# Reading a nanobody interface with an ImmA/IrrE peptidase

The starting design is a nanobody modelled against a mostly helical face of an ImmA/IrrE family metallo-endopeptidase from Eubacteriales. Every structure and effect on binding here is a computational judgment drawn from a predicted interface, with nothing measured.

Target sequence: MSLCEVVEKDSVIAELVDLGKRKDLEIIIKPFKSRARGLMVGKTIAIRKGLSIEEMRYTLAHEMAHAYLHSDKGNTIFSEKHSEYEEQADRAAMMLLDLLEKKKALN

Starting nanobody: QVQLQESGGGLVQAGGSLRLSCAASGSTVSTNSVTWYRQAPGKQREWVATMRLTGAKLYASSVEGRFTLSRDNAKNTVYLQMNSLKPEDTAVYYCNLIDGLQEYWGQGTQVTVSS

A model of the two together, with the target as the first chain:
């Protein structure tokens, strides 16, 4: 399923993609050779092909959190603070998704 | 007042199983996301698994296929079934509940996996 098809089908992902555009981020879906679900390199967020809608919501929210919290840290995967940055991104992603899901429920 | 109580930790041999419980009061597990984190000595706390408010289940790559979430709404409890345990799963496991912009934590339950 392409990114365009997912955006048409899921309003939470559509909102996340819109936030990414406002942050001047490119979002792509591609096959991964590793077990990683997502990756951010420069201004590009890559999402693993074949994720469920819920996995994609989480992964995109997690990478968006890095864009907001860690944009000045370079490639965080190699940082000595990598685990700290990941924990921060996970918590921020869960809060962002909670707000978007509850917004959706009000419609 | 929201409170979370973890239970079910203990000492187990590698390859064994444990089931952790996160019982909530003052908030509901059926309408909020409940997440398990773990922290090994000297390491940063890391994400393990999340029961989304939608009922969707998400797992860290390191535990996928071995750990399983379930939820009992009548008991207001989320469970983490941990199978095929490895020594690297040794940690204090914390339950986390997010309700809007508020984040709540339990006090943790120790899991020790001997080789």
């Amino acid at each position: 399923m392409s990114l365009c098809e997912v955006v048409e089908k899921d309003s939470v992902i559509a909102e996340l993609v819109d936030l990414g555009k406002r942050k001047d981020l490119e979002i792509i879906i591609k096959p991964f050779k590793s077990r990683a679900r997502g990756l951010m390199v420069g201004k590009t967020i890559a999402i693993r092909k074949g994720l469920s809608i819920e996995e994609m919501r989480y992964t995109l929210a997690h990478e968006m959190a890095h864009a907001y919290l860690h944009s000045d840290k370079g490639n965080t995967i190699f940082s000595e603070k990598h685990s700290e940055y990941e924990e921060q991104a996970d918590r921020a992603a869960m809060m962002l998704l909670d707000l978007l899901e509850k917004k959706k429920a009000l419609n | 007042q929201v409170q979370l109580q973890e239970s079910g930790g203990g000492l187990v041999q590698a390859g064994g199983s444990l089931r952790l419980s996160c019982a909530a009061s003052g908030s509901t597990v059926s309408t909020n996301s409940v997440t398990w984190y773990r922290q090994a000595p000297g390491k940063q706390r890391e994400w393990v698994a999340t029961m989304r408010l939608t009922g969707a289940k998400l797992y860290a790559s390191s535990v996928e296929g071995r750990f399983t979430l379930s939820r009992d709404n009548a008991k207001n409890t989320v469970y983490l079934q941990m199978n095929s345990l490895k020594p690297e799963d040794t940690a204090v496991y914390y339950c986390n509940l997010i309700d809007g912009l508020q984040e709540y934590w339990g006090q943790g339950t120790q899991v020790t996996v001997s080789s």

Numbering runs sequentially along each chain, without an antibody scheme, and residues belong to the binder unless marked as the target's. T50, I98 and L101 cover a hydrophobic patch formed by target M94, M95 and L99, while W47 and L58 lie against target Y58. Salt bridges surround these contacts. Each variant is built from the best design so far, called the parent sequence, and its substitutions are kept only if it outperforms that parent.

## 1. N32Y and E103D

N32 in CDR1 hydrogen-bonds to target K102, and E103 in CDR3 forms a salt bridge with target R91. Are N32Y and E103D good or bad for binding?

Very bad, by prediction. The variant has no reliable placement. Aspartate may be too short to reach the arginine, or tyrosine too bulky for its site.

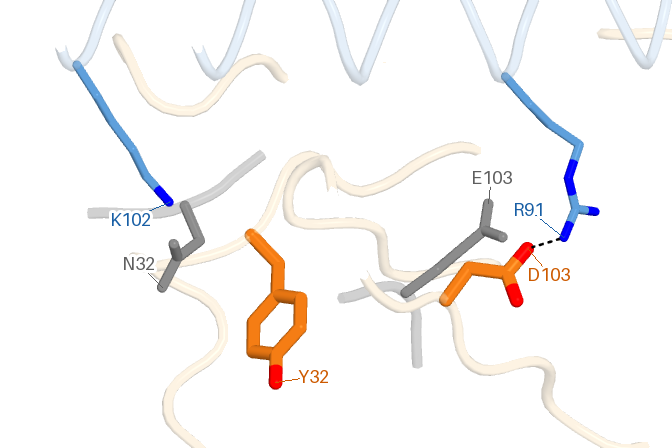
E103D and N32Y near target R91 and K102, with old side chains gray, new ones orange and target residues blue. Throughout, dashed lines are the polar contacts of just the one model drawn; only those that persist from model to model count as bonds in the text.

## 2. T35W and G100W

T35 in CDR1 grazes target M94, and the backbone of G100 in CDR3 hydrogen-bonds to target D98. Is this binder improved by T35W and G100W?

It appears not; predicted binding worsens sharply, and no convincing pose emerges. Either tryptophan could crowd a site that held a small residue.

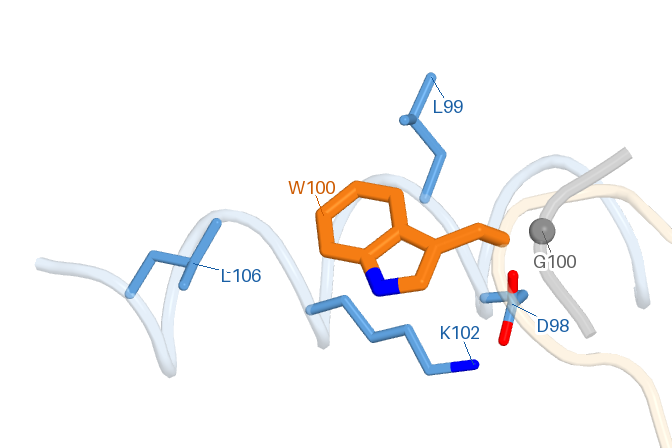
G100W with target D98, L99, K102 and L106.

## 3. R52L and L58F

In CDR2, R52 pairs with target E54 and E101 and rests on target L97, while L58 contacts target E55 and Y58. Would the R52L, L58F variant outcompete the parent sequence?

No, it is predicted to lose. Its placement is uncertain, so lost salt bridges and an awkward ring at 58 are only possible explanations.

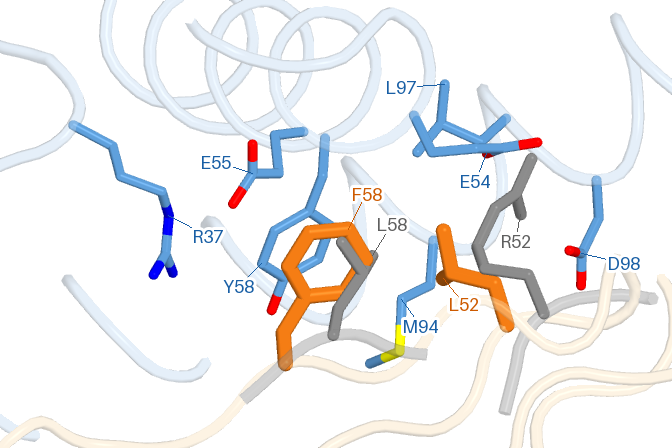
R52L and L58F with target E54, E55, Y58 and L97.

## 4. L53F and I98F

L53 in CDR2 leans on target E101, and I98 in CDR3 sits on target M94 and M95. Do L53F and I98F help or hurt?

They hurt modelled binding greatly, leaving no dependable pose. Both positions stay hydrophobic, which suggests a problem of size or shape.

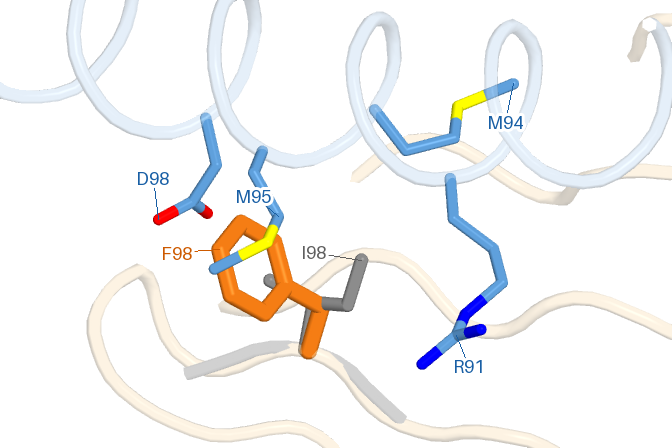
I98F laid onto the earlier design's pose, with target R91, M94, M95 and D98.

## 5. T54W and L101V

T54 in CDR2 hydrogen-bonds to target E54, and L101 in CDR3 covers target M95 and L99. Do T54W and L101V improve the binder?

Apparently not; predicted binding weakens. The new contacts are unresolved, but tryptophan removes the hydroxyl, and valine may fall short of the hydrophobic patch.

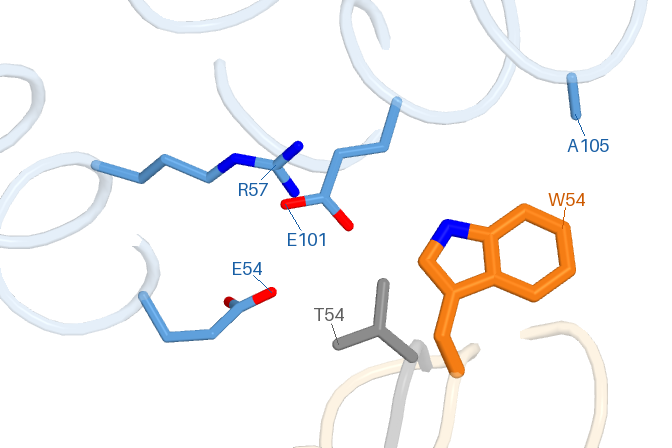
T54W with target E54, R57, E101 and A105.

## 6. G100A and L101F

G100 bonds through its backbone to target D98, beside L101 on target M95 and L99. Would a variant with G100A and L101F beat the parent sequence?

No, it is expected to lose heavily. It cannot be placed with confidence, perhaps because the added bulk disturbs how CDR3 meets the helix.

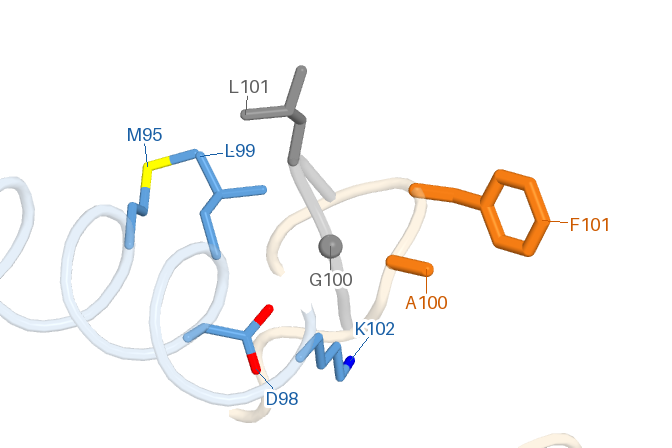
G100A and L101F laid onto the earlier design's pose, with target M95, D98, L99 and K102.

## 7. D99E and G100R

D99 in CDR3 forms a salt bridge with target K102, next to the bond from G100 to target D98. Are D99E and G100R good or bad for binding?

Neither, as computed, so the parent sequence stays. E99 makes no lasting contact, R100 only brushes target D98, and L53 leaves target E101. The lost contacts may contribute little.

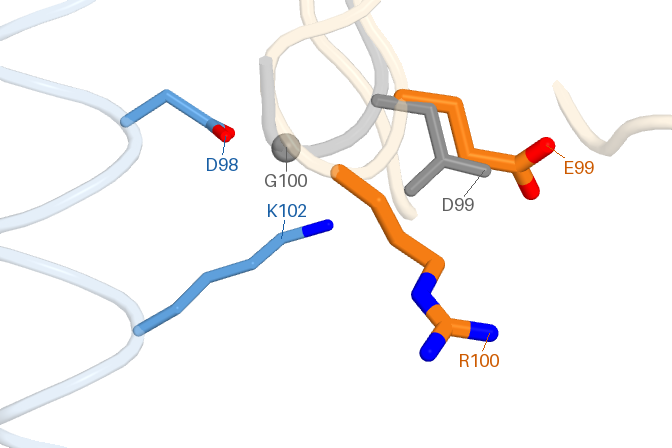
G100R and D99E with target D98 and K102.

## 8. L53P and E103R

L53 touches target E101, and E103 pairs with target R91. Is the binder better with L53P and E103R?

It seems not; predicted binding falls steeply, with no trustworthy pose. Arginine would bring a positive charge toward target R91, and proline could distort CDR2.

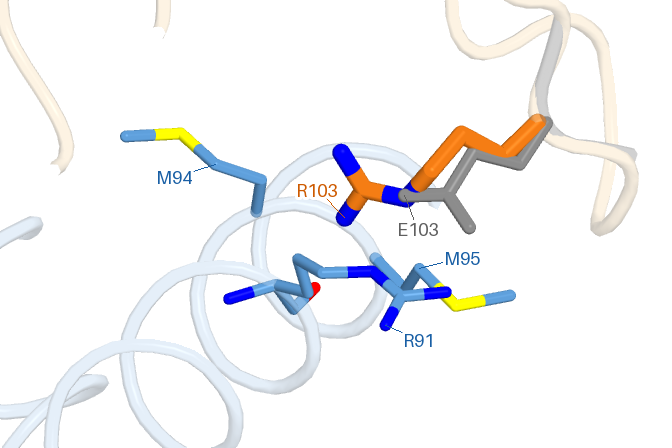
E103R laid onto the earlier design's pose, with target R91, M94 and M95.

## 9. R52Q and L58F

R52 reaches target E54, L97 and E101, while L58 meets target E55 and Y58. Would R52Q with L58F outcompete the parent sequence?

No, it is predicted to lose by a wide margin, and its pose is unsettled. Variant 3 differs only in having leucine at 52 and suffers less, hinting that a hydrophobic side chain suits this position better than a neutral polar one.

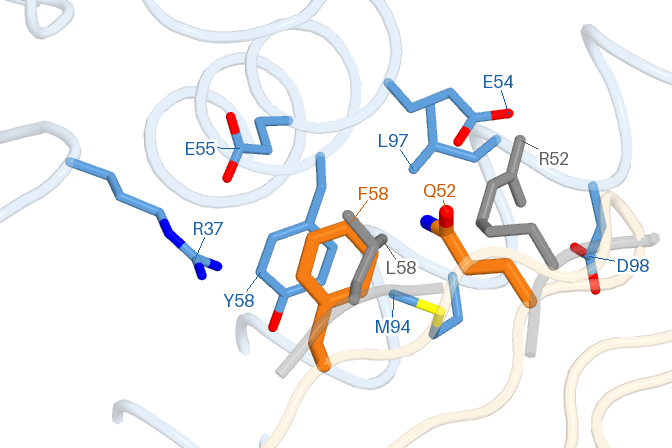
R52Q and L58F with target E54, E55, Y58 and L97.

## 10. T35E and L53I

T35 lies at the edge of target M94, and L53 rests against target E101. Are T35E and L53I helpful or harmful?

Very harmful, in the prediction. No clear pose forms. A charge beside methionine may be costly, though isoleucine's branching could also matter.

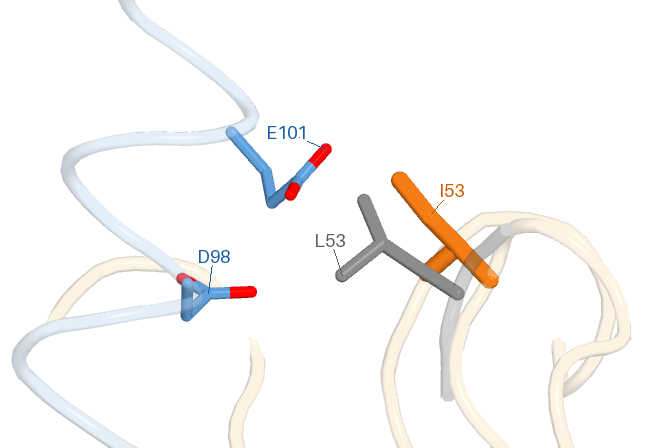
L53I laid onto the earlier design's pose, with target D98 and E101.

## 11. N32Y and T35Y

N32 bonds to target K102, and T35 skims target M94. Is this binder improved by N32Y and T35Y?

It appears not; modelled binding is much worse and the placement unreliable. Together with variants 1 and 2, this suggests that these CDR1 positions have little room for rings.

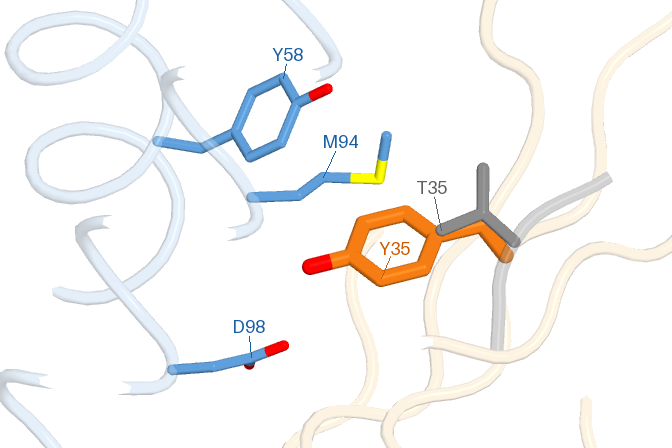
T35Y with target Y58, M94 and D98.

## 12. T28D and K57T

Neither T28 in CDR1 nor K57 in CDR2 touches the target consistently. Would the T28D, K57T variant outcompete the parent sequence?

Yes, it is predicted to win, and both substitutions are carried forward. Neither new residue holds a target contact, and R52 loses its salt bridge to target E101, so the contacts do not explain the gain. A more negative overall charge or altered loop shapes might contribute.

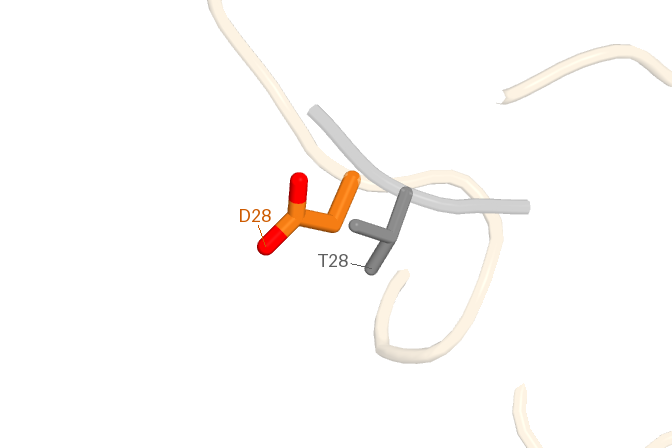
T28D, with no target residue close enough to draw.

## 13. S33E and Y59F

In the new parent sequence, S33 in CDR1 hydrogen-bonds to target D98 through backbone and side chain, and the Y59 backbone in CDR2 bonds to target R37. Are S33E and Y59F good or bad for binding?

Bad, as modelled. The nanobody adopts a different pose, with E33 pairing with target R37 and F59 making no stable contact. Repulsion between glutamate and target D98 may disfavor the former arrangement.

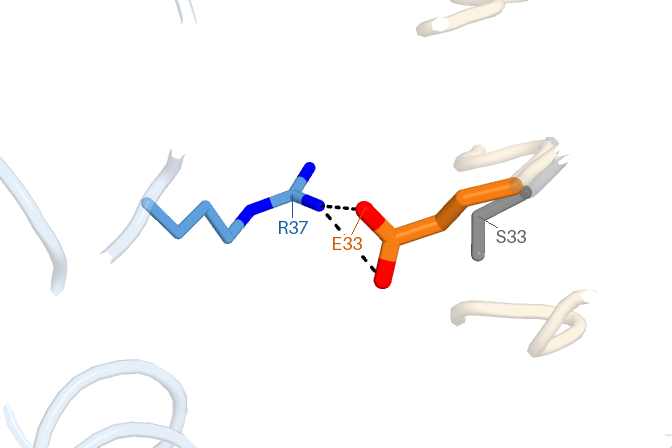
S33E with target R37, the old binder laid onto the new pose.

## 14. L58F and I98L

L58 lies against target E54, E55 and Y58, and I98 against target M94 and M95. Do L58F and I98L improve the binder?

Apparently not; predicted binding declines. Both positions keep their partners, T54 gains a hydrogen bond to target E54, and D99 pairs with target K102. However, Y59 lets go of target R37, and Q44 of target S83. The ring at 58 may displace its neighbor, though neither substitution is tested alone.

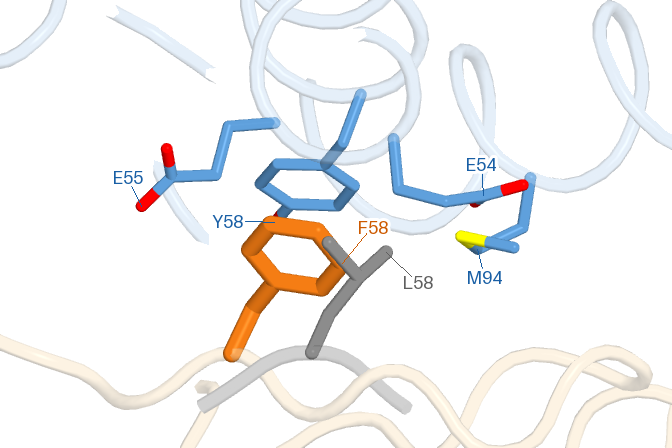
L58F with target E54, E55, Y58 and M94.

## 15. T54R and L58F

T54 now rests on target E101, and L58 on target E54, E55 and Y58. Would T54R with L58F beat the parent sequence?

No, it is expected to lose. R54 forms a salt bridge with target E54 but approaches the positive target R57, and F58 meets target R37, E55 and Y58. Y37 and T50 gain hydrogen bonds to target D90, while S33 loses one to target D98. Repulsion or shifted packing may outweigh the new bonds.

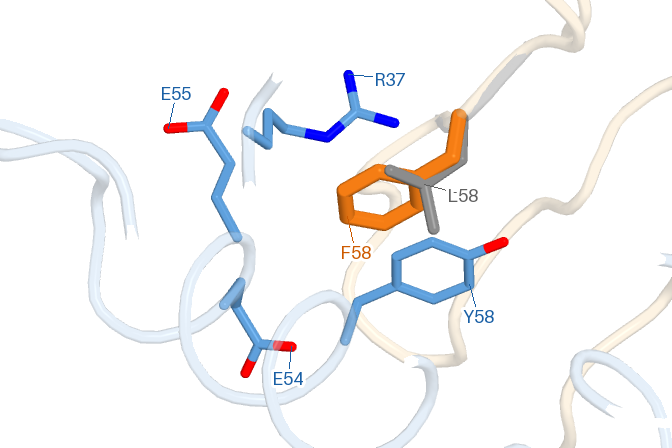
L58F with target R37, E54, E55 and Y58, the old binder laid onto the new pose.

## 16. R52F and I98L

R52 pairs with target E54 and D98, touches target L97 and sits near the like-charged target R57. I98 covers target M94 and M95. Are R52F and I98L good or bad for binding?

Good, by prediction, and both join the parent sequence. F52 lies on target M94 and L97, L98 adds target D98 to its methionine contacts, and D99 regains target K102, although a few contacts elsewhere disappear. Hydrophobic packing and relief from repulsion plausibly repay the lost salt bridges, but the credit belongs to the pair.

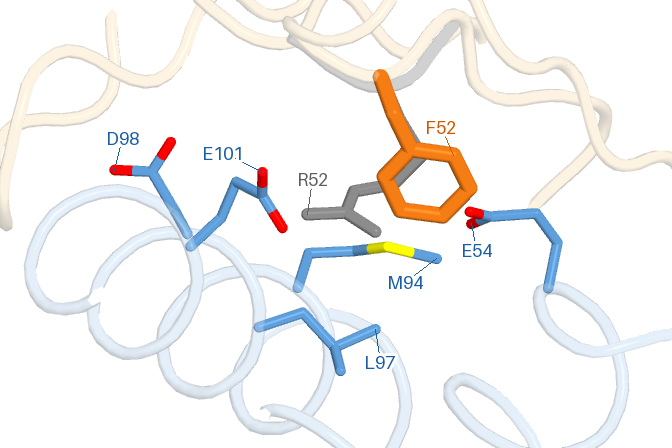
R52F with target E54, M94, L97, D98 and E101.

## 17. T31S and G100A

T31 in CDR1 just reaches target K102, and G100 now only brushes target D98 and K102. Is this binder improved by T31S and G100A?

It appears not; computed binding worsens. The light contacts persist, but L101 comes away from target L99, possibly because CDR3 shifts.

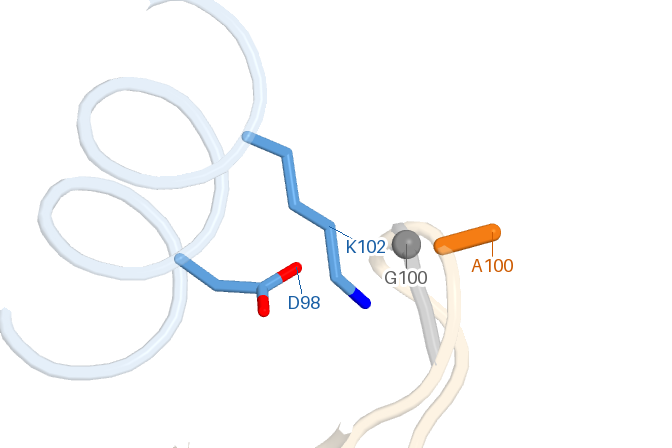
G100A with target D98 and K102.

## 18. D99E and G100A

D99 pairs with target K102, and G100 grazes target D98 and K102. Would the D99E, G100A variant outcompete the parent sequence?

Plausibly not; they are predicted to be evenly matched, and the parent stays. E99 loses the salt bridge, and A100 lightly touches target K102. As in variant 7, that bridge looks dispensable, and alanine at 100 seems tolerable in this setting.

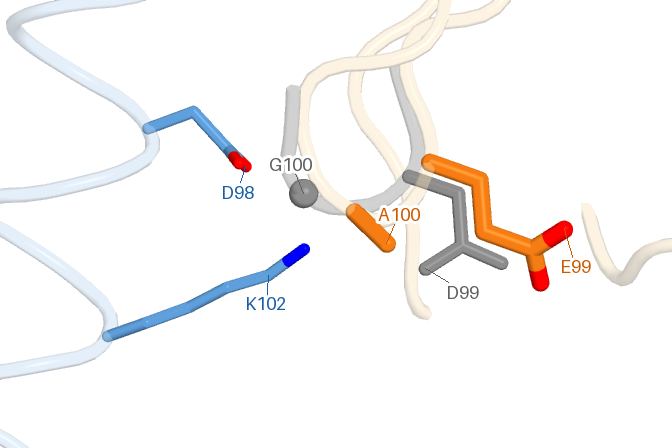
G100A and D99E with target D98 and K102.

## What this target wants from a binder

The best design is variant 16, carrying T28D, R52F, K57T and I98L. Its predicted binding is far better than the starting design's, with moderate confidence in the interface.

Final nanobody: QVQLQESGGGLVQAGGSLRLSCAASGSDVSTNSVTWYRQAPGKQREWVATMFLTGATLYASSVEGRFTLSRDNAKNTVYLQMNSLKPEDTAVYYCNLLDGLQEYWGQGTQVTVSS

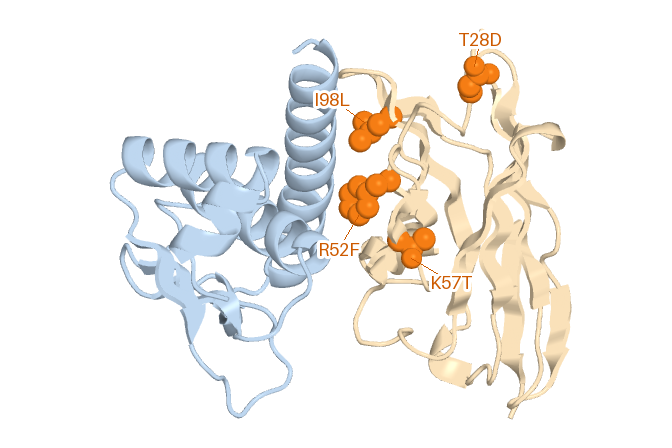
The final complex, with the target pale blue, the binder pale orange and side chains that differ from the start as orange spheres.

The predictions favor a well-fitted hydrophobic center. W47, T50, F52 and L98 gather around target M94, with F52 extending to target L97 and L98 to target M95. Leucines at 53, 58 and 101 flank them, meeting target E101, Y58 and L99 respectively.

Around this center, the favored design keeps complementary polar groups: N32 with target K102, E103 with target R91, and framework R45 and E64 with target E87 and R37. D28 and T57 are favored together despite making no steady contact, while positions 99 and 100 tolerate some change.

Because substitutions come in pairs, individual warnings are tentative. The predictions argue against aromatic rings at 32, 35 and 58, acidic residues at 33 and 35, long or bulky residues at 54, phenylalanine at 98, and the replacements tried for L53, L101 and E103. The only added ring to appear in a favored variant is at 52, where it meets exposed hydrophobic side chains on the target helix.